The target is the regulatory protein RecX from Bdellovibrionales.

Target sequence: MSIKKRVMDYLAKRDHSEKELKLKLSRLRSWENKKQPLYSKEEIEAVLLWAKTNKWLVAETALAERWSQALDRKKKGIHFINAYLNQKGLPPVKKNEDVELEKAIELLKRKIGQRSVDLSLKIKLKRFLLSRGFDSNTIKKAVSTLT

Starting nanobody (VHH), numbered sequentially along the chain: QVQLVESGGGLVQAGGSLRLSCAVSGRGFKIDNAGWFRQAPGKEREFVATINWDSADTLYADSVKGRFTISRDTAKNMVFLQMNSLKIEDTALYYCAVKAFVKGPGDGIYTSRFYWGQGTQVTVSS

Backbone model:
């Protein structure tokens, strides 16, 4: 199969970062010999240059912004978002402190429901927000809104 | 915003021909690339053909080379796929797509992204 056709098939499903495409292409193995890569390093580099030059790839900053917005809608904190972007070979996005706080407060509201908040629950809520990737300042601010 | 509307699909016998059309409309956009993709039942969407909007350079999937021809009309913002010598395995939902960006009123560079049509069905019978 042509390496260009394979790249176009990947992009038909969704946008990919250059790093994602490189990894996917590099992991493919010949059907006859699973120890042998399907494409050489040079072929992979050439097809990625072709895709960039012909504007088939979204600019990295734009892709980072679009994916960060999707993760914001899933109520992920800035540390989760930037770890995800780094894994994809994309630049980090700038923290919006108001958006971070709003996400955190909404998650706490759902988690608490109608319960009263004591010190034990506050500790659990801080750990919960940490697990969602919020930074310490946002966690402190969000939990401080509880009485 | 960019909108795409495909037409020209239908039922055709093996060995026959169809011509697909795609009208691209909207405001303040520039097309970088256009293409046709297809999705057969139970399969993933796959690349069929692309054309670079400025250079007219084309790329075809191996399965359609010599049978399909992509073209575009830059004045009317239209994309075409001439499909000849159709085979049963060409049966699929055919999507028009463009990679385009929207330029704002300033000198800012806006992101290029895929825009997709709703698809037009092509069914090849024996």
């Amino acid at each position: 199969m042509s390496i260009k056709k394979r790249v176009m098939d990947y992009l038909a499903k969704r946008d990919h970062s250059e790093k994602e495409l490189k990894l996917k292409l590099s992991r493919l193995r010949s059907w006859e010999n699973k120890k042998q890569p399907l494409y050489s390093k040079e072929e992979i580099e050439a097809v990625l240059l072709w895709a960039k030059t012909n504007k088939w790839l979204v600019a990295e900053t734009a892709l980072a912004e679009r994916w960060s917005q999707a993760l914001d809608r899933k109520k992920k904190g800035i540390h989760f978002i930037n770890a995800y972007l780094n894994q994809k070979g994309l630049p980090p996005v700038k923290k919006n402190e108001d958006v971070e706080l709003e996400k955190a407060i909404e998650l706490l509201k759902r988690k608490i429901g109608q319960r009263s908040v004591d010190l034990s629950l506050k500790i659990k809520l801080k750990r919960f927000l940490l697990s969602r990737g919020f930074d310490s300042n946002t966690i402190k601010k969000a939990v401080s809104t509880l009485t | 915003q960019v909108q795409l509307v495909e037409s020209g699909g239908g039922l055709v016998q093996a060995g026959g021909s169809l011509r697909l059309s795609c009208a691209v409309s909207g405001r303040g956009f520039k097309i970088d690339n256009a293409g046709w993709f297809r999705q057969a039942p139970g399969k993933e969407r796959e690349f069929v053909a692309t054309i670079n909007w400025d250079s007219a350079d084309t790329l075809y999937a191996d399965s359609v080379k010599g049978r399909f021809t992509i073209s575009r009309d830059t004045a009317k913002n239209m994309v075409f796929l001439q499909m000849n010598s159709l085979k049963i395995e060409d049966t699929a939902l055919y999507y028009c797509a463009v990679k385009a960006f929207v330029k704002g009123p300033g000198d800012g560079i806006y992101t290029s992204r895929f825009y997709w049509g709703q698809g037009t069905q092509v069914t090849v019978s024996s």

Every structure and binding outcome described here comes from computation, not from experiment.

## Variant 1: N33F and K99N

The template, meaning the best design so far, is initially the starting nanobody, which has no reliably modelled position on RecX. We evaluate N33F in its CDR1 and K99N in its CDR3. This variant is predicted to bind more weakly than the template and is dropped. Its placement is also uncertain, so no contacts explain the loss.

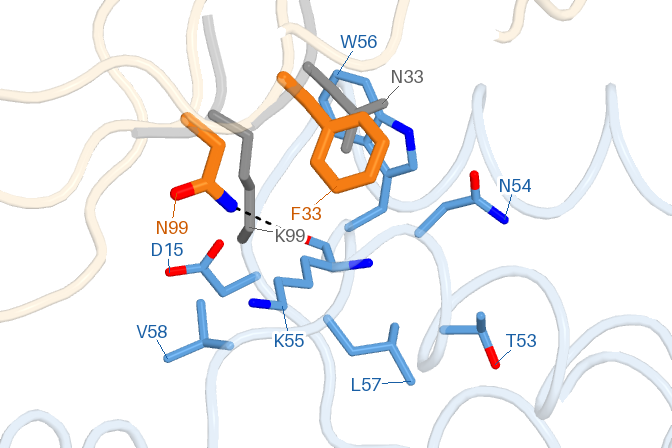
N33F and K99N with target Asp15 and Thr53 through Val58; close-ups show old side chains in gray, new ones in orange and target residues in blue. Throughout, dashed lines are the polar contacts of just the one model drawn; a bond that most other predictions lack is treated as absent in the text.

## Variant 2: N52S and F114G

If the binder is given N52S in CDR2 and F114G in CDR3, it will likely bind RecX about as well as before. Trimming these side chains leaves the pose unresolved, and the template stays.

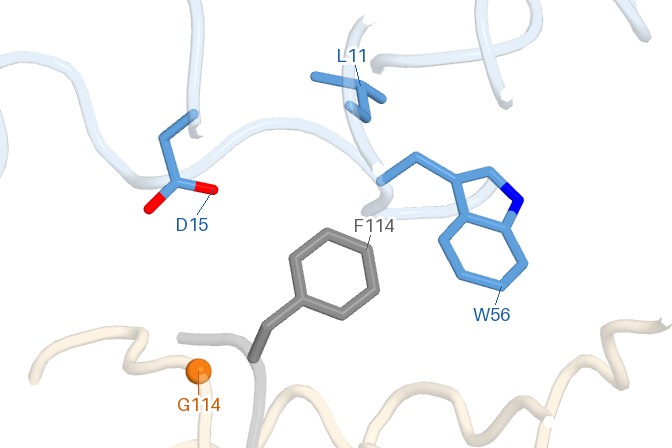
F114G with target Leu11, Asp15 and Trp56.

## Variant 3: D32H and L59T

D32H removes a negative charge from CDR1, and L59T puts a smaller, polar residue in CDR2. With these changes, the predicted association seems to hold. There is still no dependable interface to inspect, and neither is kept.

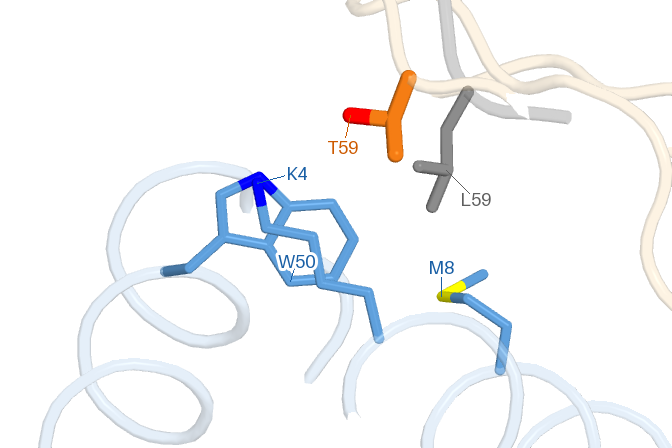
L59T with target Lys4, Met8 and Trp50.

## Variant 4: T50L and S112E

T50L makes CDR2 more hydrophobic, while S112E adds a long acidic side chain to CDR3. For this variant, we'd expect binding to be weaker than the template's. Without a trustworthy pose the cause is unknown, and both changes are discarded.

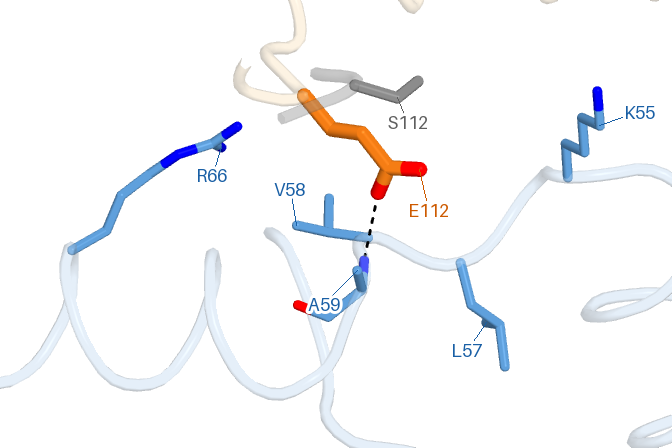
S112E with target Lys55, Leu57, Val58, Ala59 and Arg66.

## Variant 5: N33S and T50V

We evaluate N33S, which shortens a polar CDR1 residue, with T50V, which swaps a hydroxyl for a methyl in CDR2. This binder is predicted to bind more weakly than the template, which stays. Neither docks consistently enough to suggest why.

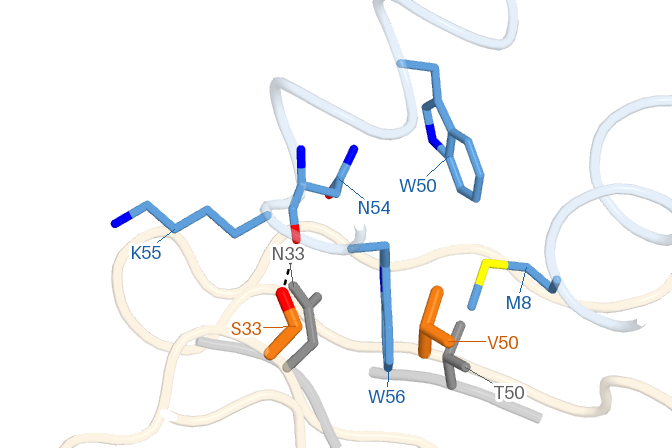
N33S and T50V with target Met8, Trp50, Asn54, Lys55 and Trp56.

## Variant 6: A34L and N52Y

A34L and N52Y add bulk to CDR1 and CDR2. Given both, the binder will likely bind RecX worse. Its position remains undefined, so the loss goes unexplained and the pair is set aside.

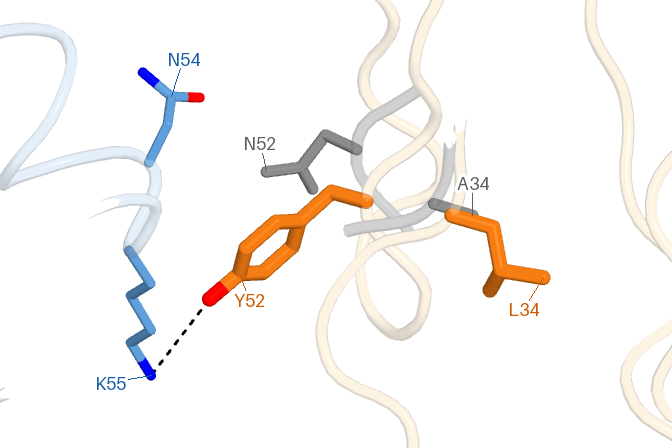
N52Y and A34L with target Asn54 and Lys55.

## Variant 7: S112D and F114T

In CDR3, S112D introduces a short acid and F114T replaces an aromatic ring with a small, hydroxyl-bearing side chain. With these changes, the predicted association seems to improve greatly, and this variant becomes the template.

A well-defined pose now appears. Binder Asp112 rests against target Val58 and Ala59 and hydrogen-bonds to the Ala59 backbone. Binder Thr114 engages target Asp15 through backbone and side-chain hydrogen bonds. These polar contacts plausibly anchor CDR3 to the target's loops, though the gain cannot be divided between the changes.

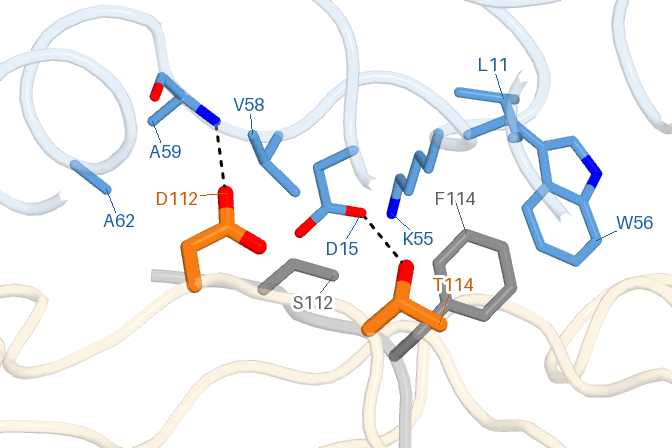
F114T and S112D with target Leu11, Asp15, Lys55, Trp56, Val58, Ala59 and Ala62.

## Variant 8: D112S and T114I

D112S restores serine beside target Val58 and Ala59, and T114I removes the hydroxyl facing target Asp15. For this variant, we'd expect binding to be far weaker than the template's. The defined pose disappears. Isoleucine branches like threonine, but its side chain cannot hydrogen-bond, which may matter, as may the missing acid. The template keeps Asp112 and Thr114.

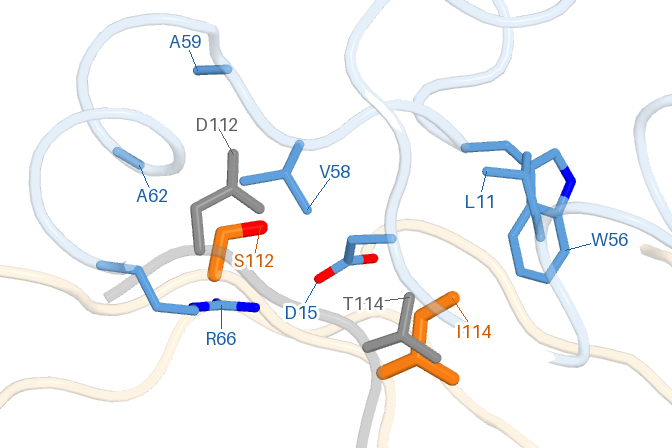
D112S and T114I with target Leu11, Asp15, Trp56, Val58, Ala59, Ala62 and Arg66.

## Variant 9: N33A and K99R

We evaluate N33A with K99R. Binder Asn33 hydrogen-bonds to the target backbone at Asn54 and Lys55 and touches Trp56, while binder Lys99 lies against target Lys55, Trp56 and Val58. The variant is predicted to bind more strongly than the template and replaces it.

Arg99 hydrogen-bonds to the backbone of target Lys55 and Leu57 while still contacting Trp56 and Val58, and Ala33 retains only the Trp56 contact. Elsewhere, binder Phe37 now meets target Trp56, binder Thr50 hydrogen-bonds to it, and binder Lys30 no longer sits near the like-charged target Lys55. Arginine's branched donor group suits exposed loop carbonyls, and alanine may allow closer seating, but neither change is tested alone.

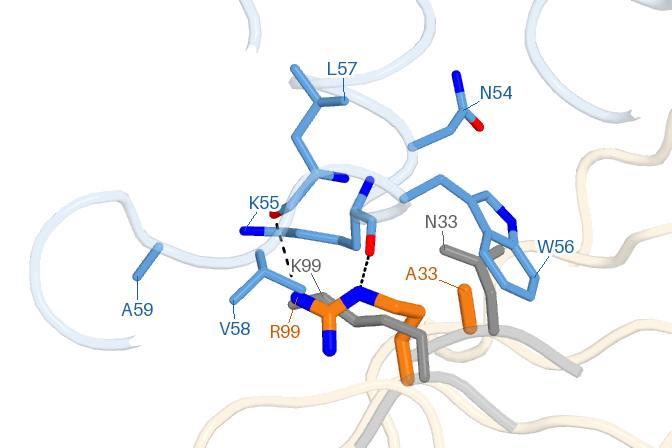
K99R and N33A with target Asn54 through Ala59.

## Variant 10: A33N and T114L

A33N returns asparagine to the position touching target Trp56, and T114L replaces the hydrogen-bond partner of target Asp15. Given these changes, the binder will likely bind far worse, so the template stands. The variant cannot be placed reliably. Because Asn33 allows a defined pose in variant 7, losing Thr114 is the likelier cause, although asparagine might fit poorly alongside Arg99.

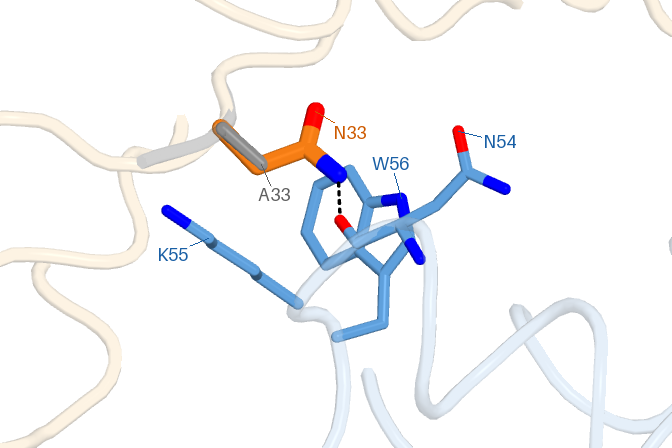
A33N with target Asn54, Lys55 and Trp56.

## Variant 11: D32A and D112Q

D32A and D112Q each remove an acid. Binder Asp32 lies against target Lys55, and binder Asp112 touches target Val58 and bonds to the Ala59 backbone. With both changes, the predicted association seems to deteriorate, and neither is kept.

The replacements preserve those contacts, and Gln112 adds a backbone hydrogen bond to target Arg66. However, binder Thr114 loses its bond to target Asp15. The longer glutamine may shift CDR3, or the lost charges may reduce attraction to nearby basic target residues.

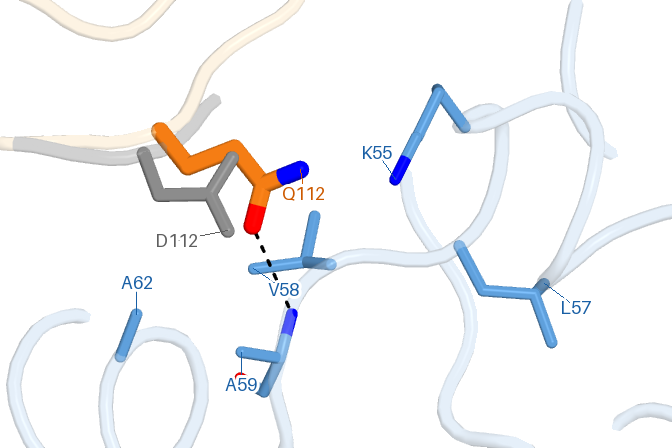
D112Q with target Lys55, Leu57, Val58, Ala59 and Ala62.

## Variant 12: T50W and R99W

T50W replaces the threonine bonded to target Trp56, and R99W replaces the arginine that grips the backbone on either side of it. For this variant, we'd expect binding to be far weaker than the template's. No dependable pose remains, and it is dropped. The large rings probably crowd the target loop and cannot reproduce the original hydrogen bonds.

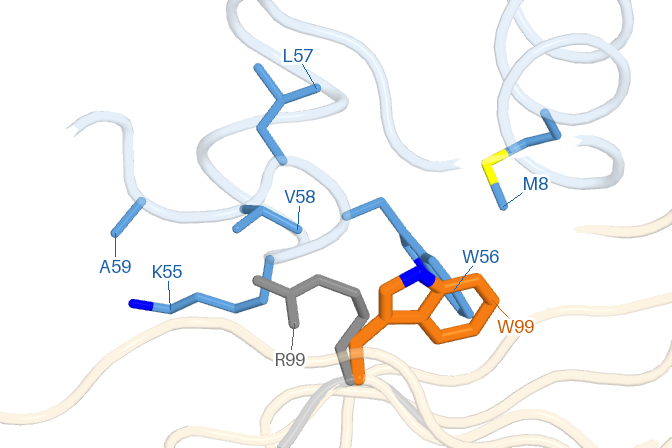
R99W, overlaid on the template's pose, with target Met8 and Lys55 through Ala59.

## Variant 13: T50A and R99Q

We evaluate T50A and R99Q, which shrink the same residues around target Trp56. This binder is predicted to bind far more weakly than the template, which stays.

Ala50 still touches target Trp56 and Gln99 touches target Val58, but the hydrogen bonds at both positions vanish. Binder Phe37 also leaves target Met8, and binder Asp112 shifts its packing from target Val58 to Ala59. Since larger and smaller replacements both fare badly, specific hydrogen bonding at one or both positions probably matters.

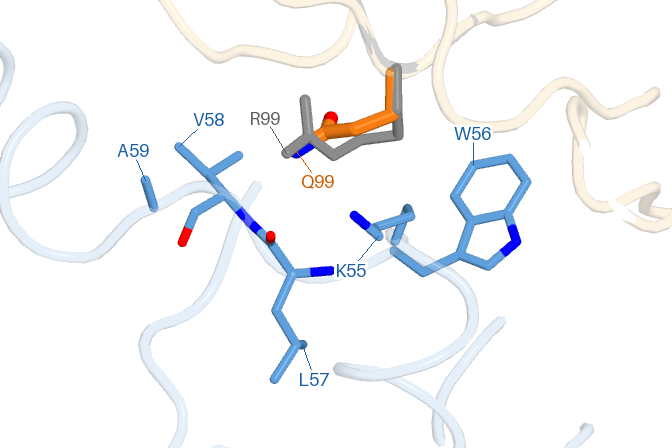
R99Q with target Lys55 through Ala59.

## Variant 14: D112L and R113S

D112L puts a hydrophobic residue where aspartate contacts target Val58 and the Ala59 backbone. R113S removes an arginine lying against the like-charged target Arg66. If given both, the binder will likely bind far worse. Its pose becomes uncertain, and the pair is discarded. Any relief from repulsion may be outweighed by losing the Asp112 hydrogen bond or the Arg113 packing.

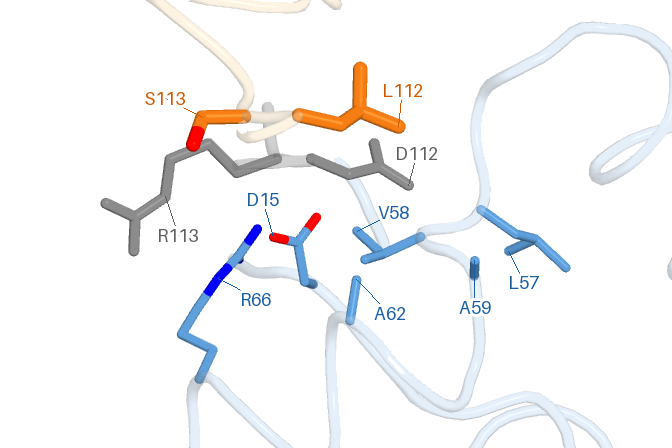
D112L and R113S with target Asp15, Leu57, Val58, Ala59, Ala62 and Arg66.

## Variant 15: G35P and N52I

G35P alters a CDR1 glycine that grazes target Trp56, and N52I alters a CDR2 asparagine just within reach of target Thr53 and Asn54. With these changes, the predicted association seems to deteriorate sharply, and the template stays. The pose is lost, which such light contacts do not explain. Proline may distort the binder's backbone.

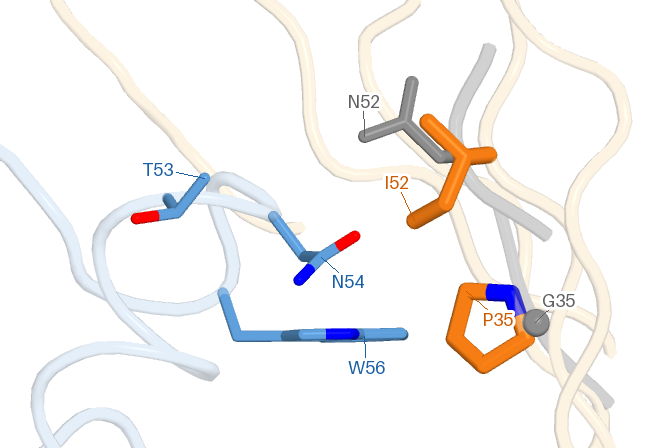
N52I and G35P with target Thr53, Asn54 and Trp56.

## Variant 16: D32Y and N52H

D32Y replaces the acid against target Lys55, and N52H replaces the asparagine skimming target Thr53 and Asn54. For this variant, we'd expect binding to be stronger than the template's, and both changes are kept.

Tyr32 maintains contact with target Lys55, His52 settles against target Asn54, and binder Asp112 regains packing with target Ala59. The rings may cover this edge of the site more fully, though their separate contributions are unknown.

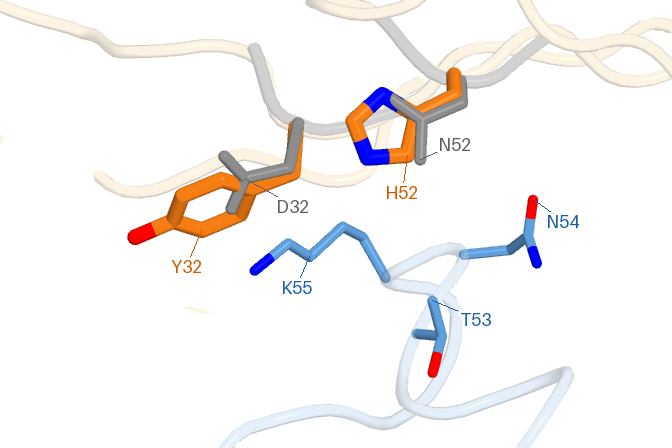
N52H and D32Y with target Thr53, Asn54 and Lys55.

## What RecX wants from a binder

Variant 16 is the best design overall, carrying D32Y, N33A, N52H, K99R, S112D and F114T. It has a confidently modelled interface and is predicted to bind far better than the starting nanobody.

Final sequence: QVQLVESGGGLVQAGGSLRLSCAVSGRGFKIYAAGWFRQAPGKEREFVATIHWDSADTLYADSVKGRFTISRDTAKNMVFLQMNSLKIEDTALYYCAVRAFVKGPGDGIYTDRTYWGQGTQVTVSS

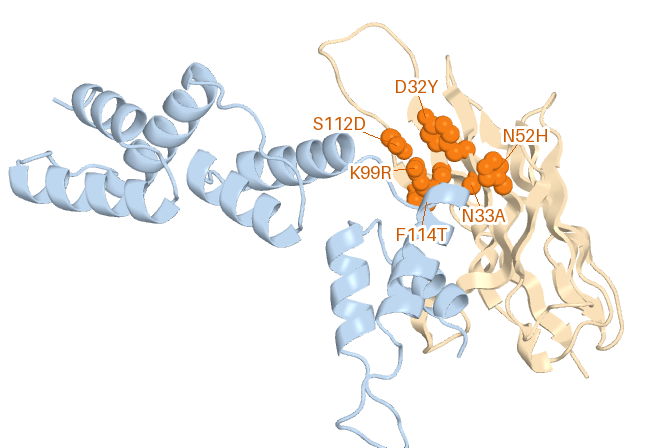
The final complex, with RecX pale blue, the binder pale orange and side chains that differ from the start as orange spheres.

The predictions favor a binder that surrounds target Trp56 and hydrogen-bonds to the neighboring loop backbone. On the binder, this means a long donor at Arg99, a compact hydroxyl at Thr50 and a short acid at Asp112, with Thr114 supplying a hydroxyl to target Asp15. They also favor a small Ala33 and rings at Tyr32 and His52. All these preferences rest on paired changes.

The binder's framework contributes too, though it is never varied. Its Phe37, Phe47 and Trp116 cover a helical patch at target Met8 and Ala12, and its Glu44 and Glu46 form salt bridges with target Lys13 and Lys5, respectively.

The predictions disfavor variants with hydrophobic residues at binder positions 112 or 114, with positions 50 and 99 jointly enlarged or shortened, or with Pro35 and Ile52 together. Around this target loop, they favor adding packing while preserving the existing hydrogen bonds from positions 50, 99, 112 and 114.